Student: A loop aspartate, hydrogen-bonded by several binder residues, stands out at this site on the ArsR family transcriptional regulator from Thermofilum pendens.

The target sequence is: MEPADRLKVLEEVFPESRKSIRVLSLFLSNPHESFTKYMVEKLAAVNKAGDVLERLTSLGILCLVDENPRAYRLNTDNVLVRKLLRLLEQL

The starting nanobody is: QVQLVESGGGLVQAGGSLRLSCAASGFTVSDYYMAWYRQAPGKEREWVAAIFSSDGSTKYADSVKGRFTISRDNAKNTVYLQMNSLKPEDTAVYYCYVNIRRPYWGQGTQVTVSA

The predicted pose of the binder on its target:
């Protein structure tokens, strides 16, 4: 089961955070892929992902890997991210 | 406490080289994604280069690829940016970056490239 599938119930628990959960789930399902804002909006089926991307980057969950346009990747050097990936693999 | 101190900036002719240093304290540079950003007057801060702790891999913005090299010296707890073939458009304040539960930035070091 992909990490995105395991996180879908959280969208129902926290409906006010559905966009953030969808964006995070995209990166957790693709831990070595990079995405621009446009790609995130298409693939996670969300509008206006810019604020979420910047927030997740400020929290250290994402990191930049390109500029003009900005491209983001899951920050696998982050301890919380590593623990979350390990947890999701064990479910 | 986390601190980043950049140095090595200055005035250089186009085509020249500089090496920037980011001396880190309060954490170990080899445990974290670390990056260089830059900000030219009147522009937004832009990402330039990064080094990953997990595999030591490096990433570069297209505007600097082939000219700039990010590296680290774990014994000195320092990250470097070697800048070769400098152009006037590289003129900016350069900032070192790490995120440890929140962003930390150095004070910046000015790089000025004259024609």
């Amino acid at each position: 089961m992909e990490p995105a599938d395991r996180l879908k119930v959280l969208e129902e628990v926290f409906p006010e955070s559905r966009k953030s959960i969808r964006v995070l789930s995209l990166f957790l399902s693709n831990p070595h892929e990079s995405f621009t804002k446009y790609m995130v909006e298409k693939l996670a089926a969300v509008n206006k992902a810019g604020d979420v991307l910047e927030r997740l980057t400020s929290l250290g969950i994402l990191c930049l890997v390109d500029e003009n346009p900005r491209a983001y990747r899951l920050n696998t050097d982050n301890v919380l991210v590593r623990k979350l990936l390990r947890l999701l693999e064990q479910l | 406490q986390v601190q980043l101190v950049e140095s090595g900036g200055g005035l250089v002719q186009a085509g020249g080289s500089l090496r920037l240093s980011c001396a880190a304290s309060g954490f170990t540079v080899s445990d974290y994604y670390m990056a260089w950003y830059r900000q030219a007057p009147g522009k937004e801060r832009e990402w330039v280069a990064a080094i990953f702790s997990s595999d030591g891999s490096t990433k570069y913005a297209d505007s600097v690829k082939g000219r700039f090299t990010i590296s680290r010296d774990n014994a000195k707890n320092t990250v470097y940016l070697q800048m070769n073939s400098l152009k006037p458009e590289d003129t900016a304040v350069y900032y070192c970056y790490v995120n440890i539960r929140r962003p930390y930035w150095g004070q910046g070091t000015q790089v000025t490239v004259s024609a």

How do they meet?

Tutor: The structures and binding effects we discuss are all computed, not measured. Numbering runs sequentially along each chain, without an antibody scheme. That aspartate, target D77, bonds to binder Y33, S53 and S54. Binder aromatics cover the target strand from C63 to D66, while CDR3 reaches a helix end around target S58.

Student: Take the binder's CDR1 mutations T to S at position 28 and Y to Q at position 32. T28 has no stable contact, and Y32 grazes target D77.

Tutor: The pair is predicted to be advantageous, so this variant becomes the parent sequence. S28 stays clear of the target and Q32 still grazes D77, leaving the gain unexplained by contacts.

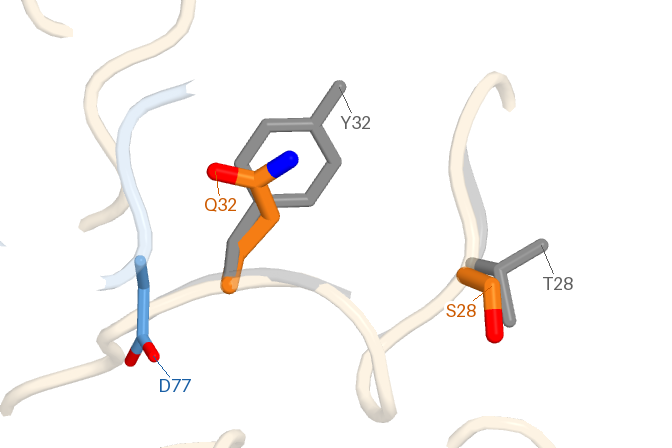
T to S at position 28 and Y to Q at position 32 with target D77; old side chains are gray, new ones orange and target residues blue. In every panel, a dashed line is a polar contact in that particular model; the discussion ignores those that don't recur across predictions.

Student: What about F to Y at position 52 and S to T at position 53? In CDR2, F52 rests against target C63, V65 and R73, while S53 bonds to D77 through backbone and side chain.

Tutor: That is predicted to be very damaging, and the parent sequence stays. Both replacements keep those contacts, and binder D55 gains a salt bridge to target R73, but binder Y33 and Y37 lose their packing against target L64. Added bulk may shift the binder.

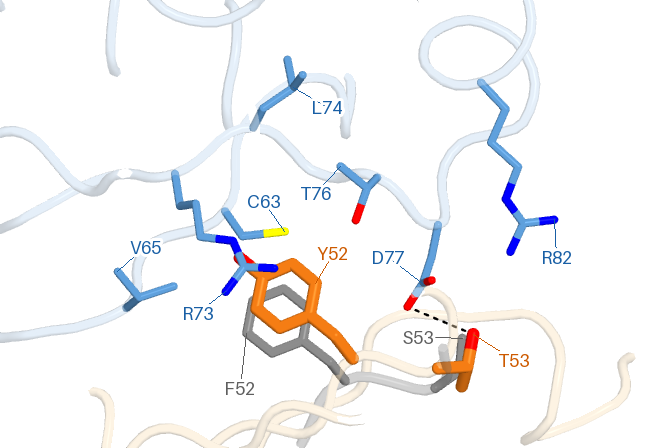
F to Y at position 52 and S to T at position 53, with target C63, V65, R73 and D77.

Student: And S to K at position 53 with N to W at position 99? S53 holds target D77; N99, in CDR3, bonds to the target backbone at T57 and S58 and lies against G60.

Tutor: The prediction is strongly damaging. No reliable binding arrangement emerges, perhaps because both sites are too tight for large side chains.

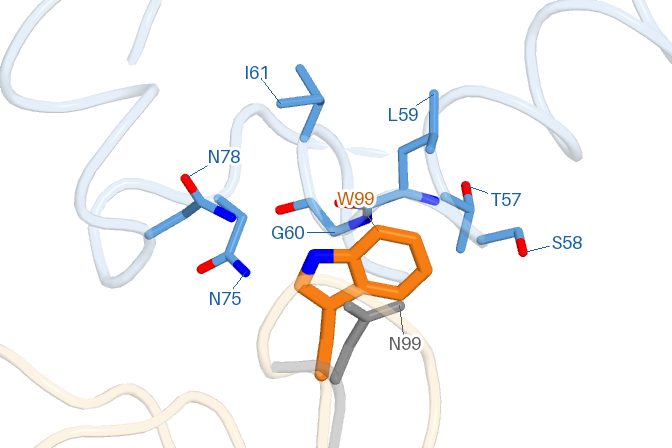
N to W at position 99, overlaid on the earlier pose, with target T57, S58 and G60.

Student: Suppose those same hydrogen-bonding residues change differently: S to W at position 53 and N to R at position 99.

Tutor: This too is predicted to be very damaging, with the binder's placement uncertain. Arginine can donate hydrogen bonds but may overshoot asparagine's partners, and tryptophan may crowd the target loop.

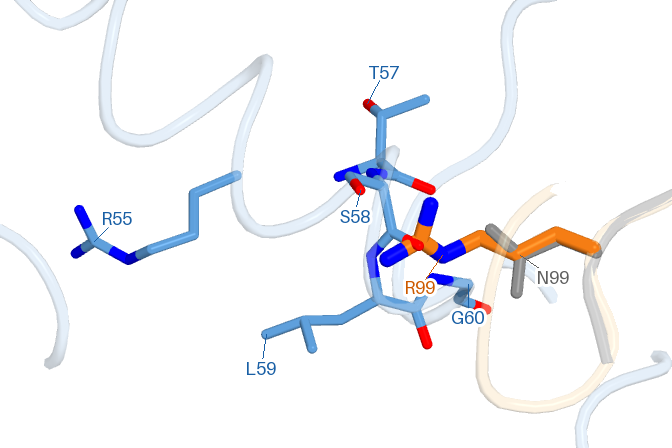
N to R at position 99, overlaid on the earlier pose, with target T57, S58 and G60.

Student: How about F to V at position 52 and S to Y at position 53, where the old residues cover the target strand and bond to D77, respectively?

Tutor: A severely damaging effect is predicted. There is no trustworthy pose to inspect, but the pair plausibly removes useful bulk at one position and adds unwanted bulk next door.

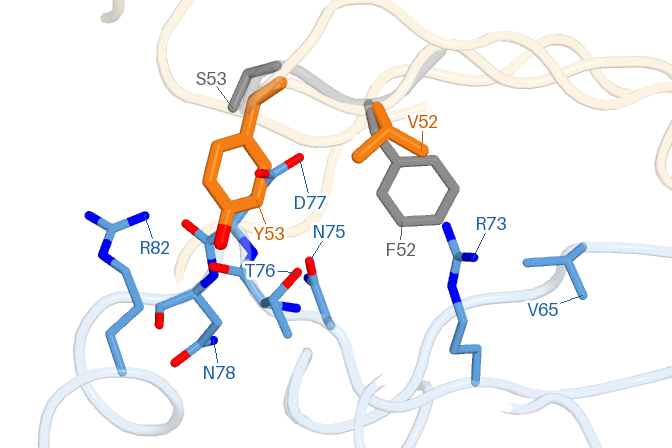
F to V at position 52 and S to Y at position 53, overlaid on the earlier pose, with target V65, R73 and D77.

Student: Next is S to A at position 53 with R to G at position 101. S53 bonds to target D77, and R101 in CDR3 brushes target S58 and L59.

Tutor: This variant is predicted to be advantageous and becomes the parent sequence. A53 keeps the backbone bond to D77 and G101 remains peripheral, though binder W47 loses its backbone bond to target E67. The serine hydroxyl seems dispensable, but either mutation could supply the gain.

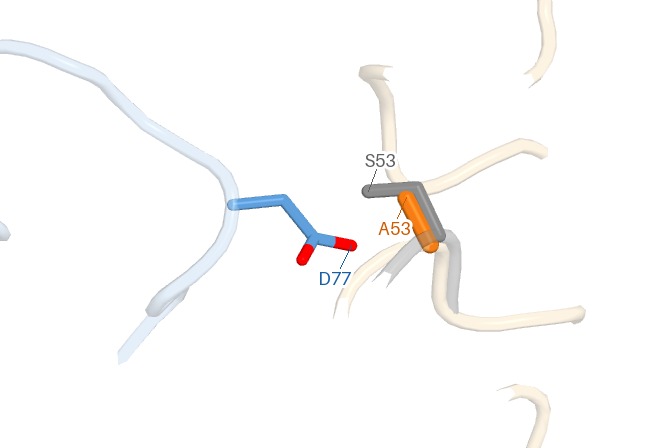
S to A at position 53, with target D77.

Student: What of F to D at position 52 and G to F at position 101? F52 covers target C63, V65 and R73; G101 skims S58 and L59.

Tutor: They are predicted to be highly damaging, and no pose is dependable. A short, charged aspartate is probably a poor cover for that largely nonpolar patch.

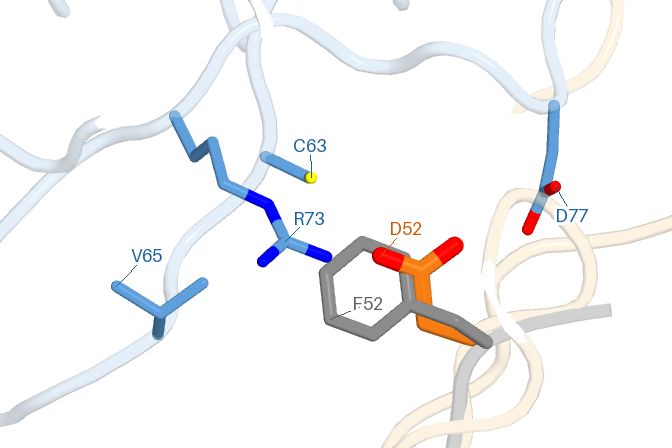
F to D at position 52, overlaid on the earlier pose, with target C63, V65 and R73.

Student: In CDR1, consider D to N at position 31 and Y to V at position 33. D31 grazes target D77. Y33 lies against target C63, L64 and D77, bonding to L64's backbone and, through its own backbone, to D77.

Tutor: The combination is predicted to be very damaging. N31 stays marginal, while V33 merely rests against D77. Valine probably cannot reach the strand as tyrosine does.

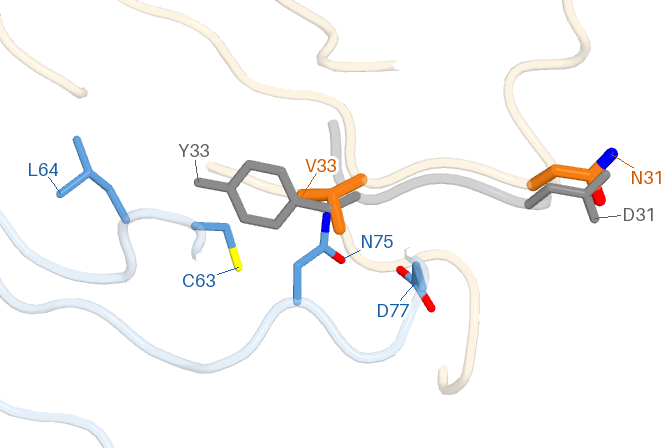
D to N at position 31 and Y to V at position 33, with target C63, L64 and D77.

Student: And F to E at position 52 with G to P at position 101? F52 sits on the target strand, and G101 lightly touches the helix end.

Tutor: That comes out as strongly damaging in the prediction. The binder sits differently: E52 bonds to target T76 and forms a salt bridge with R82, but lies near the negative D77. P101 makes no lasting contact. The new polar contacts apparently cannot replace the original fit.

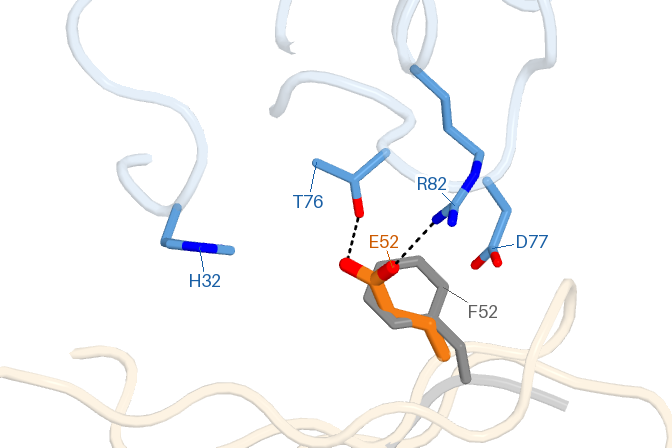
F to E at position 52, with the old binder overlaid on the new pose, and target T76, D77 and R82.

Student: What happens with S to D at position 54 and S to G at position 57? Binder S54 bonds to target D77 through backbone and side chain; binder S57 grazes target R73.

Tutor: The pair is predicted to be severely damaging. The pose is unresolved, though repulsion between the new aspartate and D77 is a reasonable suspect.

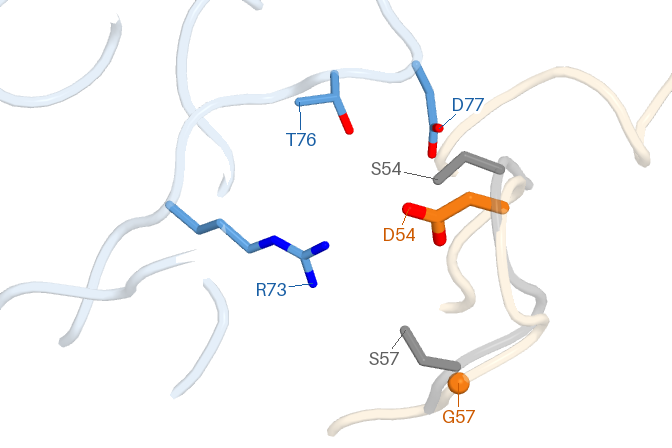
S to D at position 54 and S to G at position 57, with target R73 and D77.

Student: Then Y to I at position 33 and S to A at position 57? Y33 links target L64 and D77, while S57 hardly reaches R73.

Tutor: Again the predicted effect is very damaging, with no convincing placement. Isoleucine is hydrophobic but lacks tyrosine's reach and hydroxyl, which may matter here.

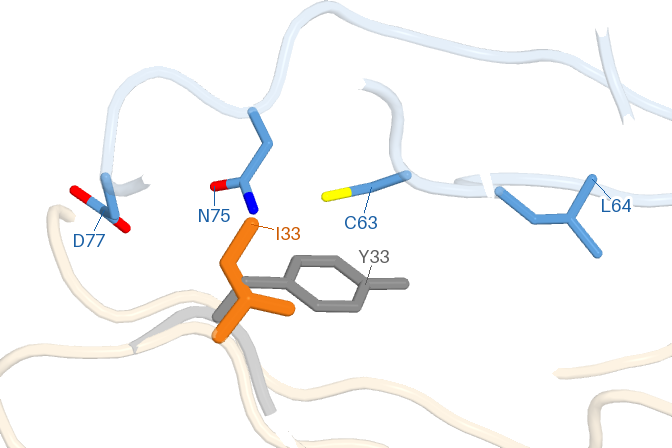
Y to I at position 33, with target C63, L64 and D77.

Student: Take F to Y at position 52 and S to G at position 54. The old ring covers the target strand, and the serine holds D77.

Tutor: This is predicted to be highly damaging, and the geometry is uncertain. Both variants carrying Y52 fare badly, hinting that its hydroxyl fits poorly, although neither isolates it.

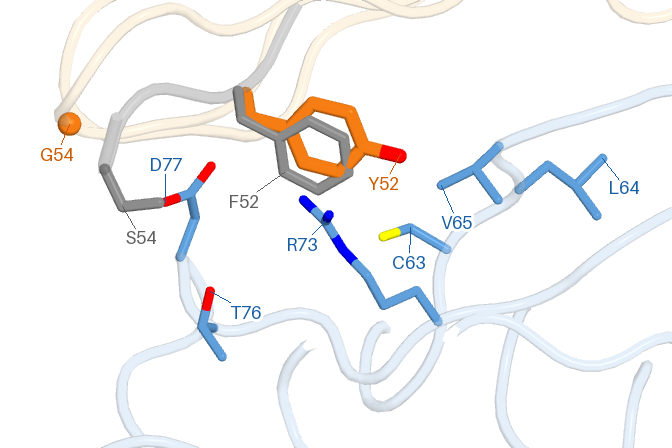
F to Y at position 52 and S to G at position 54, overlaid on the earlier pose, with target V65, R73 and D77.

Student: What about A to G at position 53 and S to Q at position 54? Both old backbones bond to target D77, as does the serine side chain.

Tutor: Together they are predicted to be advantageous, giving a new parent sequence. Both backbone bonds survive, the side-chain bond goes, and binder W47 regains its backbone bond to target E67. The loop's backbone appears sufficient to hold D77, and glycine may help it settle.

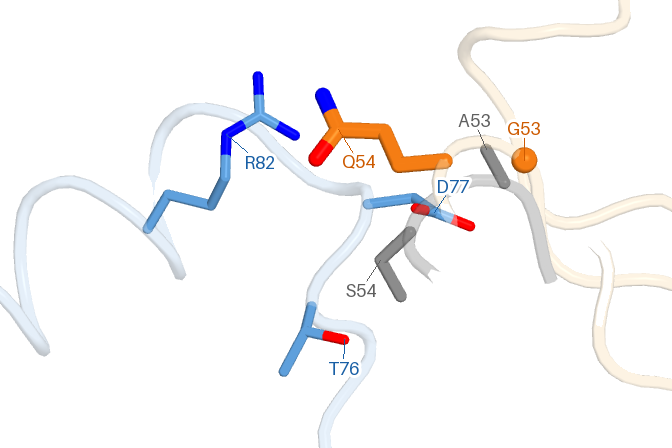
A to G at position 53 and S to Q at position 54, with target T76, D77 and R82.

Student: Now Y to P at position 33 and R to E at position 102? Y33 contacts target C63, L64 and D77; R102 in CDR3 brushes target S58.

Tutor: The variant is predicted to be very damaging. P33 lies against target N75 and D77, and E102 stays peripheral. Losing the strand contacts and the backbone bond, which proline cannot donate, probably contributes.

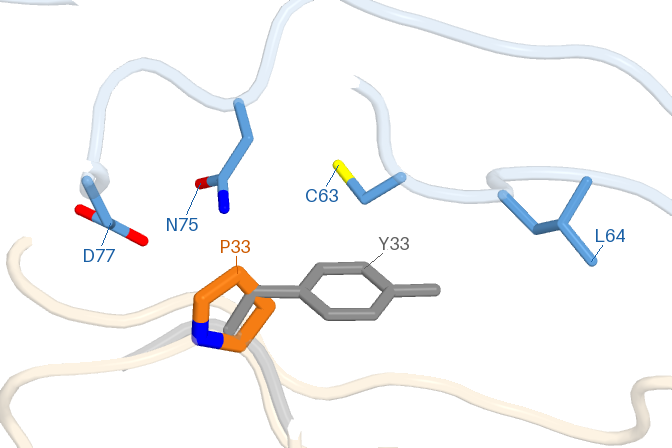
Y to P at position 33, with target C63, L64, N75 and D77.

Student: How do D to N at position 31 and A to H at position 50 fare? D31 just reaches target D77, and A50 in CDR2 just reaches target L64.

Tutor: They are predicted to be strongly damaging. No clear pose results; histidine may crowd the strand where alanine fits.

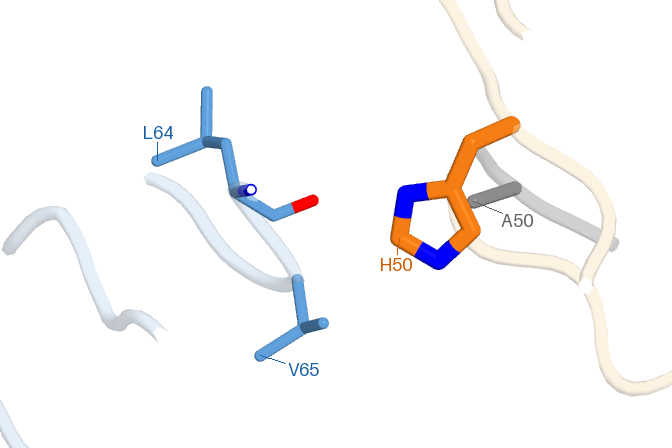
A to H at position 50, with target L64 and V65.

Student: And Y to H at position 33 with Y to R at position 97? Y33 bridges the target strand and D77, while Y97 in CDR3 grazes target T57.

Tutor: A very damaging result is predicted, without a reliable pose. Histidine may be too short to bond with target L64, though the arginine could also contribute.

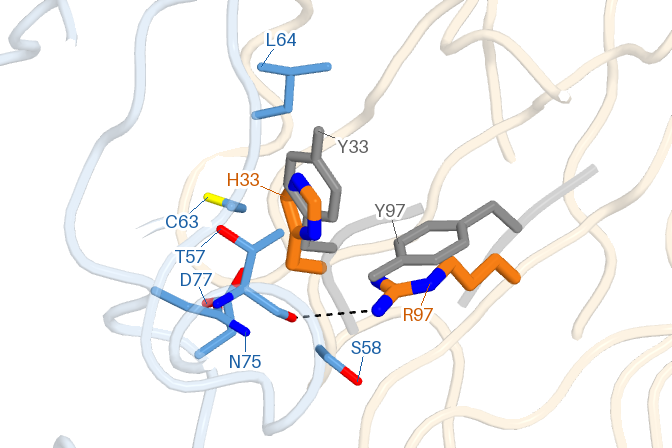
Y to H at position 33 and Y to R at position 97, with target T57, L64 and D77.

Student: Consider Q to Y at position 32 and Y to L at position 33. Q32 skims target D77, and Y33 makes that same bridge.

Tutor: This is predicted to be severely damaging, leaving placement uncertain. Since the starting design accommodates Y32, losing Y33 is the likelier cause.

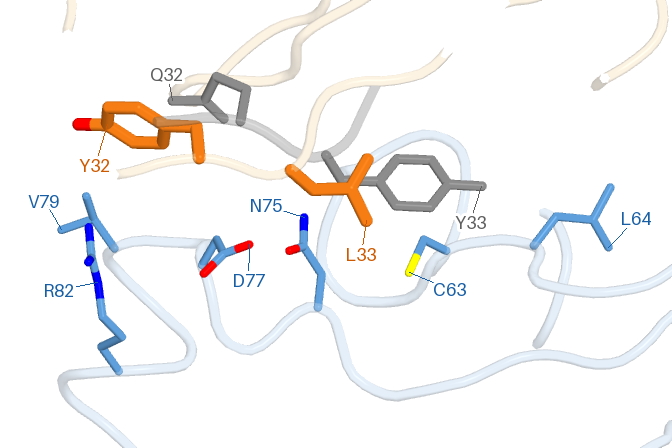
Q to Y at position 32 and Y to L at position 33, with target C63, L64 and D77.

Student: What about F to Q at position 52 and Q to Y at position 54? F52 covers target C63, V65 and R73; Q54's backbone bonds to D77.

Tutor: The pair is predicted to be damaging, so it is not kept. Q52 bonds to R73 and D77 and rests against the latter, while Y54 retains the backbone bond. Those polar contacts seem not to repay the lost strand packing.

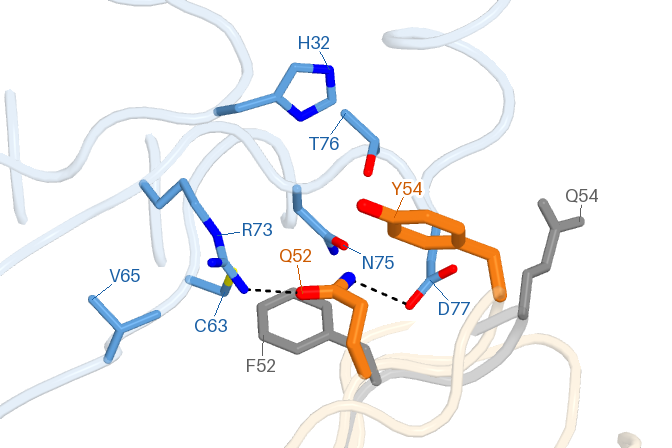
F to Q at position 52 and Q to Y at position 54, with target C63, V65, R73 and D77.

Student: Which design is best overall?

Tutor: The one carrying S28, Q32, G53, Q54 and G101. Together, these mutations are predicted to be highly advantageous over the start, with a confidently modelled interface.

Its sequence is: QVQLVESGGGLVQAGGSLRLSCAASGFSVSDQYMAWYRQAPGKEREWVAAIFGQDGSTKYADSVKGRFTISRDNAKNTVYLQMNSLKPEDTAVYYCYVNIGRPYWGQGTQVTVSA

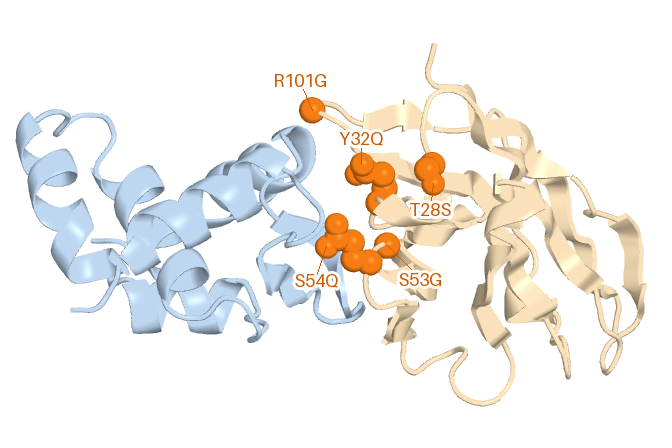
The final complex, with the target pale blue, the binder pale orange and side chains that differ from the start as orange spheres.

Student: So what does this target want from a binder?

Tutor: The predictions favor aromatic cover for the target strand: binder Y33, whose hydroxyl reaches target L64's backbone, and F52, supported by framework Y37 and W47. They favor backbone hydrogen bonds to target D77 from binder positions 53 and 54, with a tiny residue at 53 and a neutral one such as glutamine at 54. Binder N99 supplies a compact amide for the target backbone at T57, S58 and G60.

Because the mutations come in pairs, each preference is an inference. Still, the predictions argue against replacing Y33 or F52, adding bulk at binder positions 50, 53 or 99, or placing negative charge beside target D77.